Engineer: The target is an OmpR/PhoB-type domain-containing protein from the Terrabacteria group: MELDPAAREVHKAGKPVELTYKEFELLKLLFSRRGVALTRDEILQAVWDYDYTGETRTVDMHVKALRQKLGEDIITTVRGVGYKMV

The starting design is a 92-residue minibinder: SKLTKKQVEKIFKKHKKKAIKAFRKKAKKLIKTAKRKGMPKEHLIENATDLLMMAVLDLTKDEVDEDNINYLNILREIAIKHAVATLKELMQ

Where do they meet?

Analyst: The binder's second helix lies across the target's Tyr21 and Lys22, the loop from Trp48 to Glu55, and the helix carrying Arg57, Met61, Lys64 and Gln68. Every structure and outcome here is a computed prediction, not a measurement.

Engineer: Take binder leucine 30 to valine. Leu30 has no steady target contact. Is the target held more firmly?

Analyst: No, about as firmly in the prediction, so the starting design remains the incumbent. Val30 makes no steady contact either, which may explain the tie.

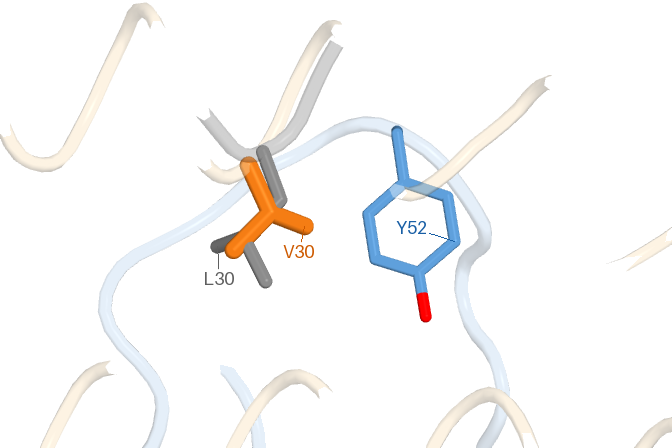
Leucine 30 to valine near target Tyr52, with the old side chain gray, the new orange and target residues blue. Dashes in these pictures mark polar contacts in a single prediction; some don't hold up in repeat predictions, and the text doesn't count them.

Engineer: Next are aspartate 50 to methionine, methionine 54 to phenylalanine and leucine 57 to tyrosine. Asp50 hydrogen-bonds to target Trp48, Met54 lies against target Glu55, Arg57 and Met61, and Leu57 grazes that arginine. Do they compromise binding?

Analyst: Yes, predicted binding falls. Met50 and Phe54 both rest on target Thr58 and Met61, but the Trp48 hydrogen bond disappears. The added hydrophobic bulk may not repay that loss.

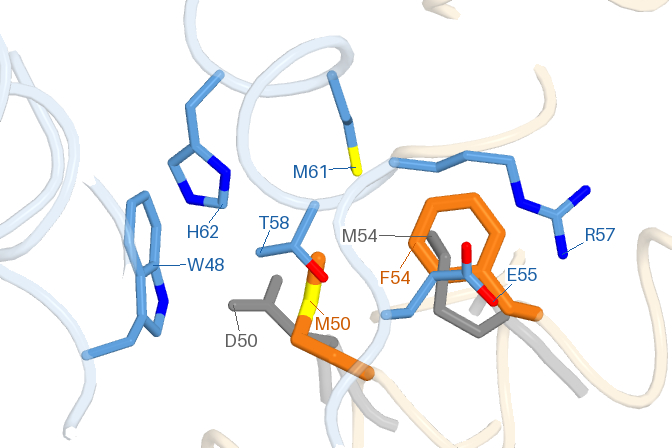
Methionine 54 to phenylalanine and aspartate 50 to methionine, with target Trp48, Arg57, Thr58 and Met61.

Engineer: Consider aspartate 50 to asparagine, methionine 53 to arginine and arginine 76 to tyrosine. Asp50 bonds to target Trp48, while Met53 packs against target Met61 and Arg76 brushes it. Does this variant outperform the incumbent?

Analyst: No, it is predicted to underperform badly. The model cannot place the binder reliably, so no new contacts can be read. A charge beside hydrophobic Met61 is one possible cause.

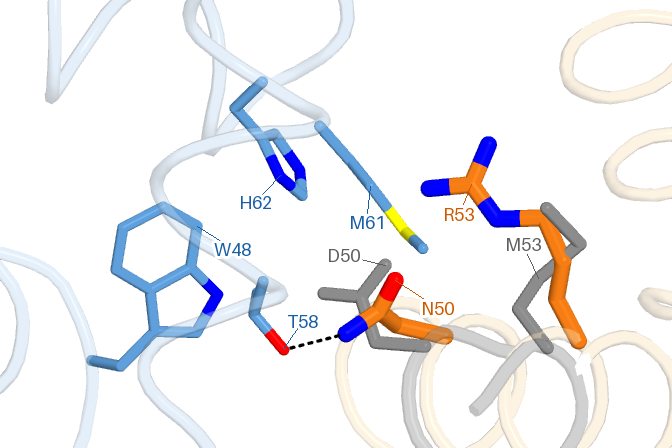
Aspartate 50 to asparagine and methionine 53 to arginine, with target Trp48, Thr58, Met61 and His62.

Engineer: How do leucine 30 to alanine, leucine 51 to phenylalanine and asparagine 73 to leucine affect binding? Leu30 lacks steady contact, Leu51 rests on target Thr53, and Asn73 hydrogen-bonds to target Gln68.

Analyst: They leave predicted binding about as is, and the incumbent stays. Phe51 packs against target Tyr52, perhaps offsetting the hydrogen bond that Leu73 cannot make.

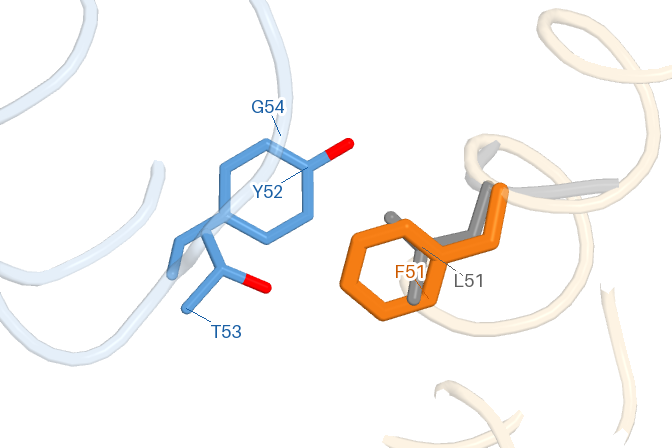
Leucine 51 to phenylalanine, with target Tyr52, Thr53 and Gly54.

Engineer: Now leucine 30 to methionine, histidine 43 to serine and methionine 54 to leucine. Leu30 is uninvolved, His43 leans on target Tyr21, and Met54 meets target Glu55, Arg57 and Met61. Is this a better binder?

Analyst: Yes, it is predicted to be better and becomes the incumbent. Leu54 keeps the same partners, Ser43 only skims Tyr21, and Met30 makes no steady contact. Binder Glu46 trades a hydrogen bond to target Thr20 for one to Tyr21's backbone. The small serine may make room for that, though no change is isolated.

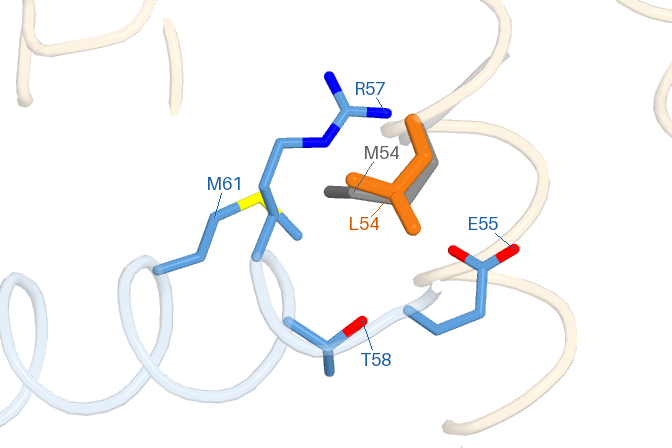
Methionine 54 to leucine, with target Glu55, Arg57, Thr58 and Met61.

Engineer: Take lysine 26 to arginine, leucine 51 to isoleucine and aspartate 67 to leucine. Lys26 and Asp67 form salt bridges with target Glu55 and Lys64 respectively, and Leu51 now lacks steady contact. Is recognition compromised?

Analyst: Yes, severely, in the prediction. Ile51 reaches target Tyr52, but both salt bridges vanish, which probably costs more. Leucine has no charge to offer Lys64.

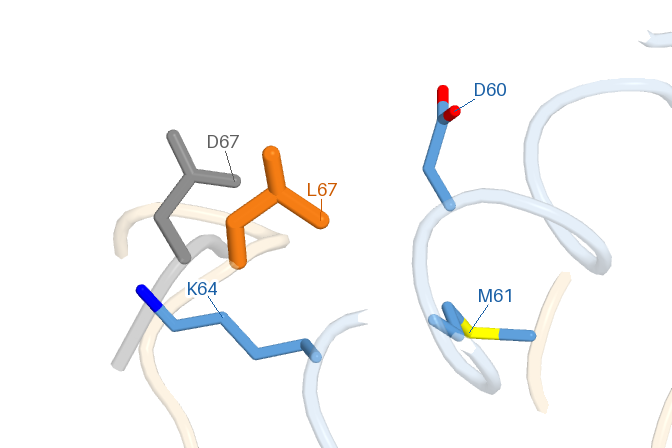
Aspartate 67 to leucine, with target Asp60, Met61 and Lys64.

Engineer: What about glutamate 46 to aspartate, leucine 54 to phenylalanine and asparagine 73 to glutamine? Glu46 bonds to the target backbone at Tyr21 and Lys22, Leu54 sits against target Glu55, Arg57 and Met61, and Asn73 bonds to target Gln68. Is the hold firmer?

Analyst: No, the modelled hold is much weaker. Asp46 keeps the backbone bonds but stops packing on Tyr21, and Gln73 loses its hydrogen bond. Phe54 again reaches target Thr58, possibly crowding binder Asp50, which loses contact there.

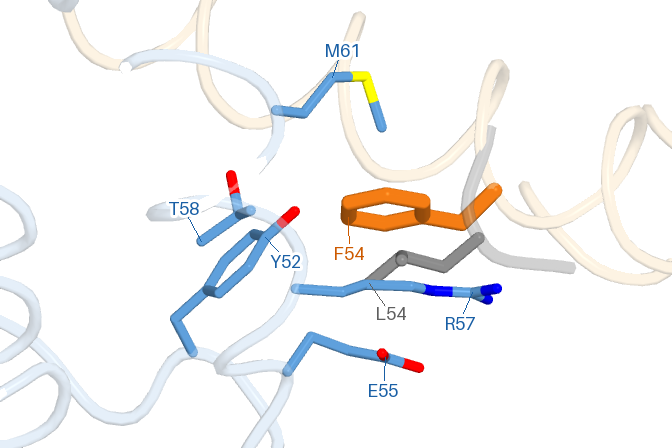
Leucine 54 to phenylalanine, with target Glu55, Arg57, Thr58 and Met61.

Engineer: Does serine 43 to glutamine compromise binding? Ser43 only skims target Tyr21 and Lys22.

Analyst: Yes, predicted binding drops. Gln43 packs against Tyr21, but binder Glu46 loses its grip on that residue and Asp50 its bond to target Trp48. The longer side chain seems to displace more useful contacts.

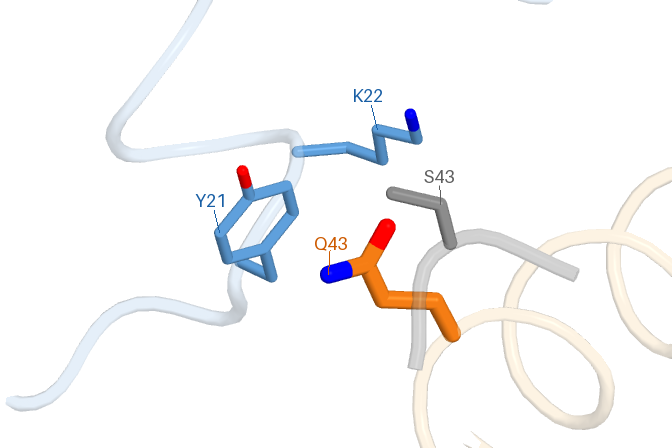
Serine 43 to glutamine, with target Tyr21 and Lys22.

Engineer: Next come threonine 33 to valine, proline 40 to serine and threonine 86 to valine. Only Thr33 touches the target, faintly, at Asp51. Does this variant outperform the incumbent?

Analyst: No, it is predicted to underperform. Val33 and binder Met30 gain packing on target Tyr52, so the contacts don't explain the decline. Losing proline might loosen the binder's loop.

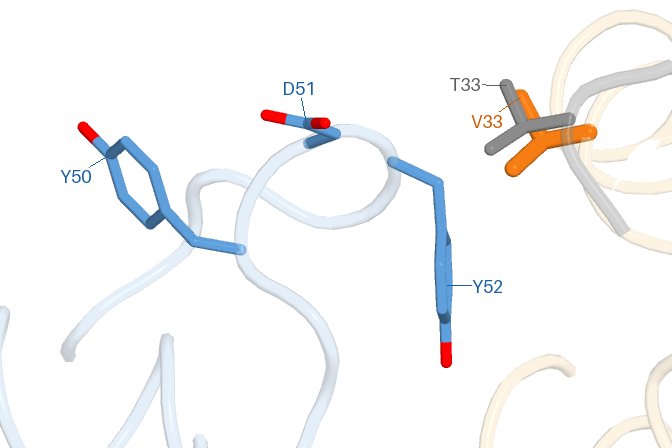
Threonine 33 to valine, with target Tyr50, Asp51 and Tyr52.

Engineer: Briefly, what does leucine 57 to asparagine do? Leu57 just brushes target Met61.

Analyst: It sharply erodes predicted binding. Asn57 also brushes Met61, but binder Glu46 lets go of target Tyr21, and Glu66 loses its salt bridge to target Arg57. Such distant effects suggest the leucine helps keep the binder in shape.

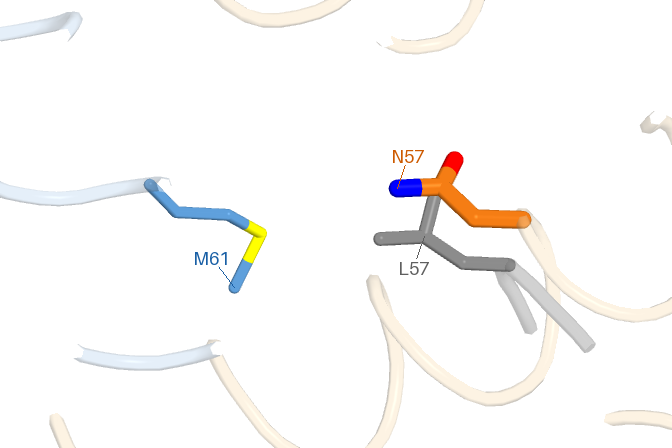
Leucine 57 to asparagine, with target Met61.

Engineer: Consider glycine 38 to lysine, methionine 39 to histidine and threonine 86 to valine. None of the three has steady target contact. Is this a better binder?

Analyst: Yes, the prediction favors it, and it becomes the incumbent. His39 packs against and hydrogen-bonds to target Asp49, while binder Leu72 gains contact with target Met61. A hydrogen-bond donor plausibly suits that acidic loop, though Lys38 and Val86 could contribute indirectly.

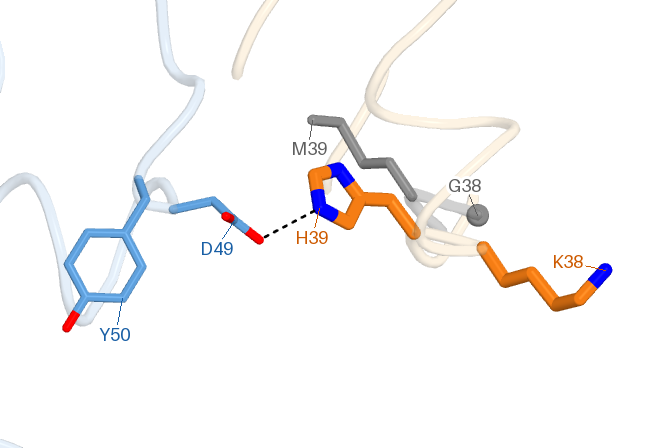
Methionine 39 to histidine and glycine 38 to lysine, with target Asp49 and Tyr50.

Engineer: Take histidine 39 to asparagine, serine 43 to methionine and glutamate 66 to aspartate. His39 bonds to target Asp49, Ser43 now bonds to target Lys22, and Glu66 pairs with target Arg57. Does recognition suffer?

Analyst: Yes, predicted recognition is far poorer. All three interactions go. Asn39 and Asp66 may be too short to reach, and methionine lacks serine's hydroxyl.

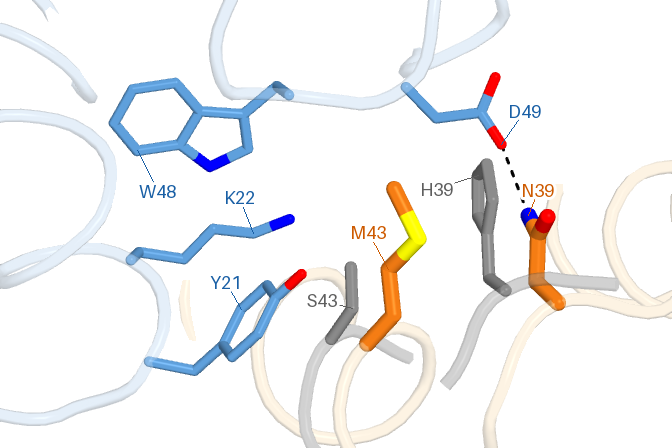
Serine 43 to methionine and histidine 39 to asparagine, with target Tyr21, Lys22 and Asp49.

Engineer: Now serine 43 to alanine, leucine 54 to methionine and asparagine 73 to lysine. Ser43 and Asn73 bond to target Lys22 and Gln68 respectively, and Leu54 touches target Gly54, Glu55, Arg57 and Met61. Is the target bound more firmly?

Analyst: No, much less firmly, as modelled. Both hydrogen bonds are lost, and Met54 retains only Arg57 and Met61. Ala43 still packs on target Tyr21, hinting that smallness alone is not enough there.

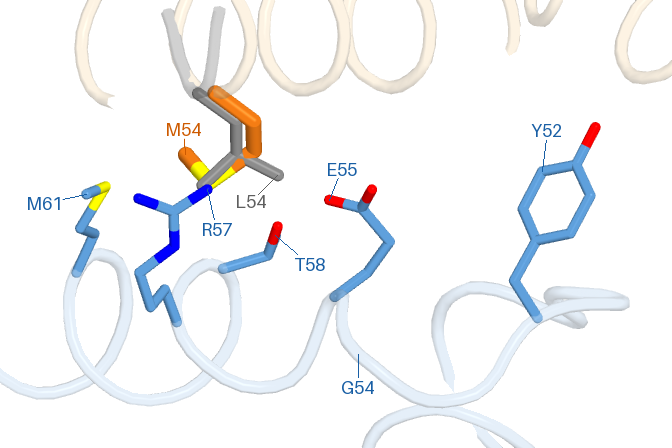
Leucine 54 to methionine, with target Gly54, Glu55, Arg57 and Met61.

Engineer: Do glutamate 46 to phenylalanine, leucine 51 to tryptophan and aspartate 67 to leucine compromise binding? Glu46 bonds to the target backbone at Tyr21 and Lys22, Leu51 rests on target Tyr52, and Asp67 pairs with target Lys64.

Analyst: Yes, the predicted loss is large. Phe46 keeps the packing but cannot make those hydrogen bonds, Trp51 merely grazes the loop, and the Lys64 salt bridge goes. Hydrophobic contact seems a poor substitute for these polar anchors.

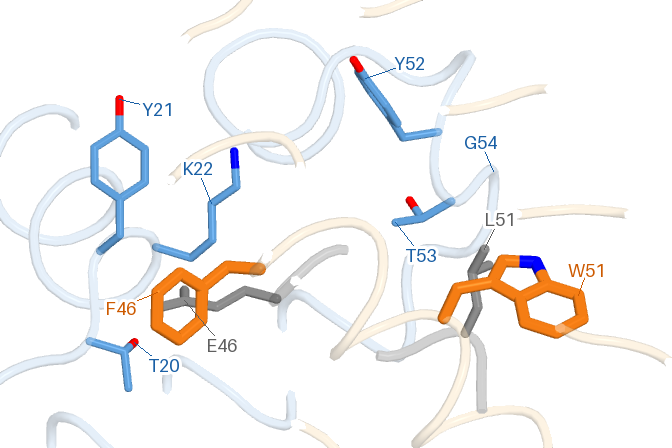
Glutamate 46 to phenylalanine and leucine 51 to tryptophan, with target Thr20, Tyr21, Lys22 and Tyr52.

Engineer: What about asparagine 47 to tryptophan, leucine 51 to phenylalanine and asparagine 73 to arginine? Asn47 and Asn73 bond to target Lys22 and Gln68 respectively, and both Asn47 and Leu51 touch target Tyr52. Does this variant outperform the incumbent?

Analyst: No, it falls far behind in the prediction. Trp47 keeps Tyr52 but drops the Lys22 bond, while Phe51 and Arg73 make no steady contact. Phe51 was tolerated earlier, so I suspect the other changes or the combination.

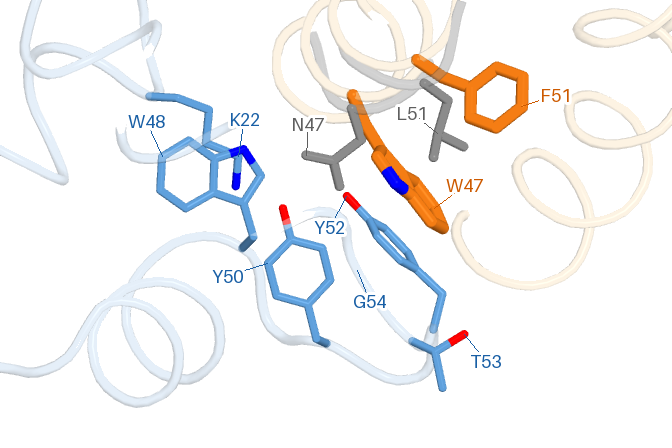
Asparagine 47 to tryptophan and leucine 51 to phenylalanine, with target Lys22, Trp48 and Tyr52.

Engineer: How does isoleucine 31 to valine affect binding? Ile31 has no steady target contact.

Analyst: It boosts predicted binding, making this the incumbent. Val31 stays off the target too, but binder Lys26 gains a backbone hydrogen bond with target Thr53, Met30 packs on target Tyr52, and His39 bonds to target Asp51. The smaller side chain may let the first helix settle closer.

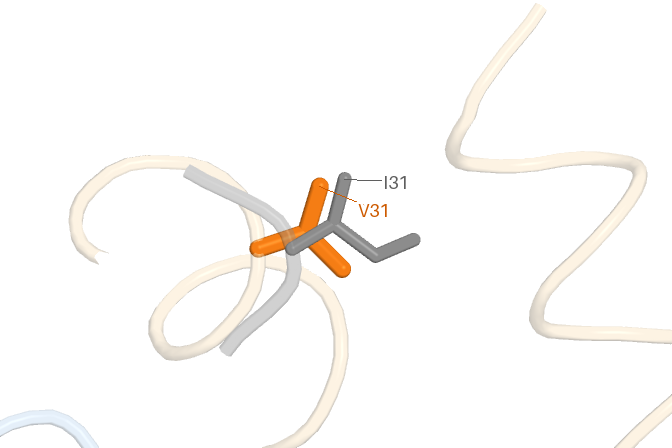
Isoleucine 31 to valine, with no target residue near enough to draw.

Engineer: Which design is best overall?

Analyst: That one, predicted to bind far better than the start, with a confidently modelled interface. It carries Met30, Val31, Lys38, His39, Ser43, Leu54 and Val86: SKLTKKQVEKIFKKHKKKAIKAFRKKAKKMVKTAKRKKHPKESLIENATDLLMLAVLDLTKDEVDEDNINYLNILREIAIKHAVAVLKELMQ

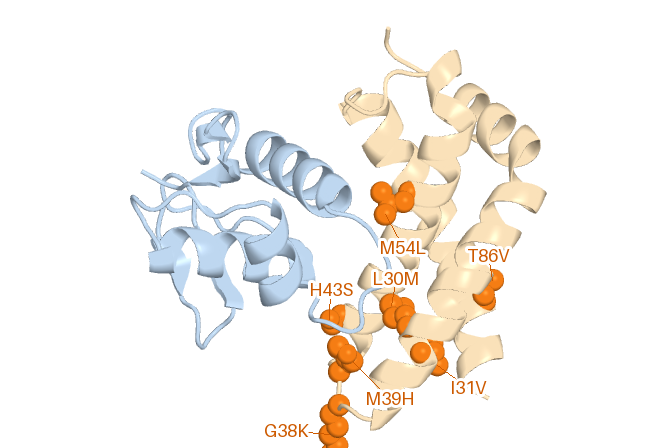
The final complex, with the target pale blue, the binder pale orange and changed side chains as orange spheres.

Engineer: What does this target want from a binder?

Analyst: The predictions favor polar anchors around a compact hydrophobic center, though most changes came in groups. Target Tyr21 and Lys22 suit binder Glu46 for backbone hydrogen bonds, flanked by small, polar Ser43 and Asn47. Binder Asp50 bonds to target Trp48, and His39 and Lys37 meet the acidic loop. Around target Met61, hydrophobic Met53, Leu54 and Leu72 fit, supported by Leu57.

The predictions also favor complementary charges: binder Asp58 and Glu66 for target Arg57, Asp67 for target Lys64, and Lys26 for target Glu55. Binder Asn73 suits target Gln68, though a variant with leucine there held level. They disfavor long side chains at binder position 43, phenylalanine at 54, polar asparagine at 57, and trading hydrogen bonds or salt bridges for hydrophobic bulk.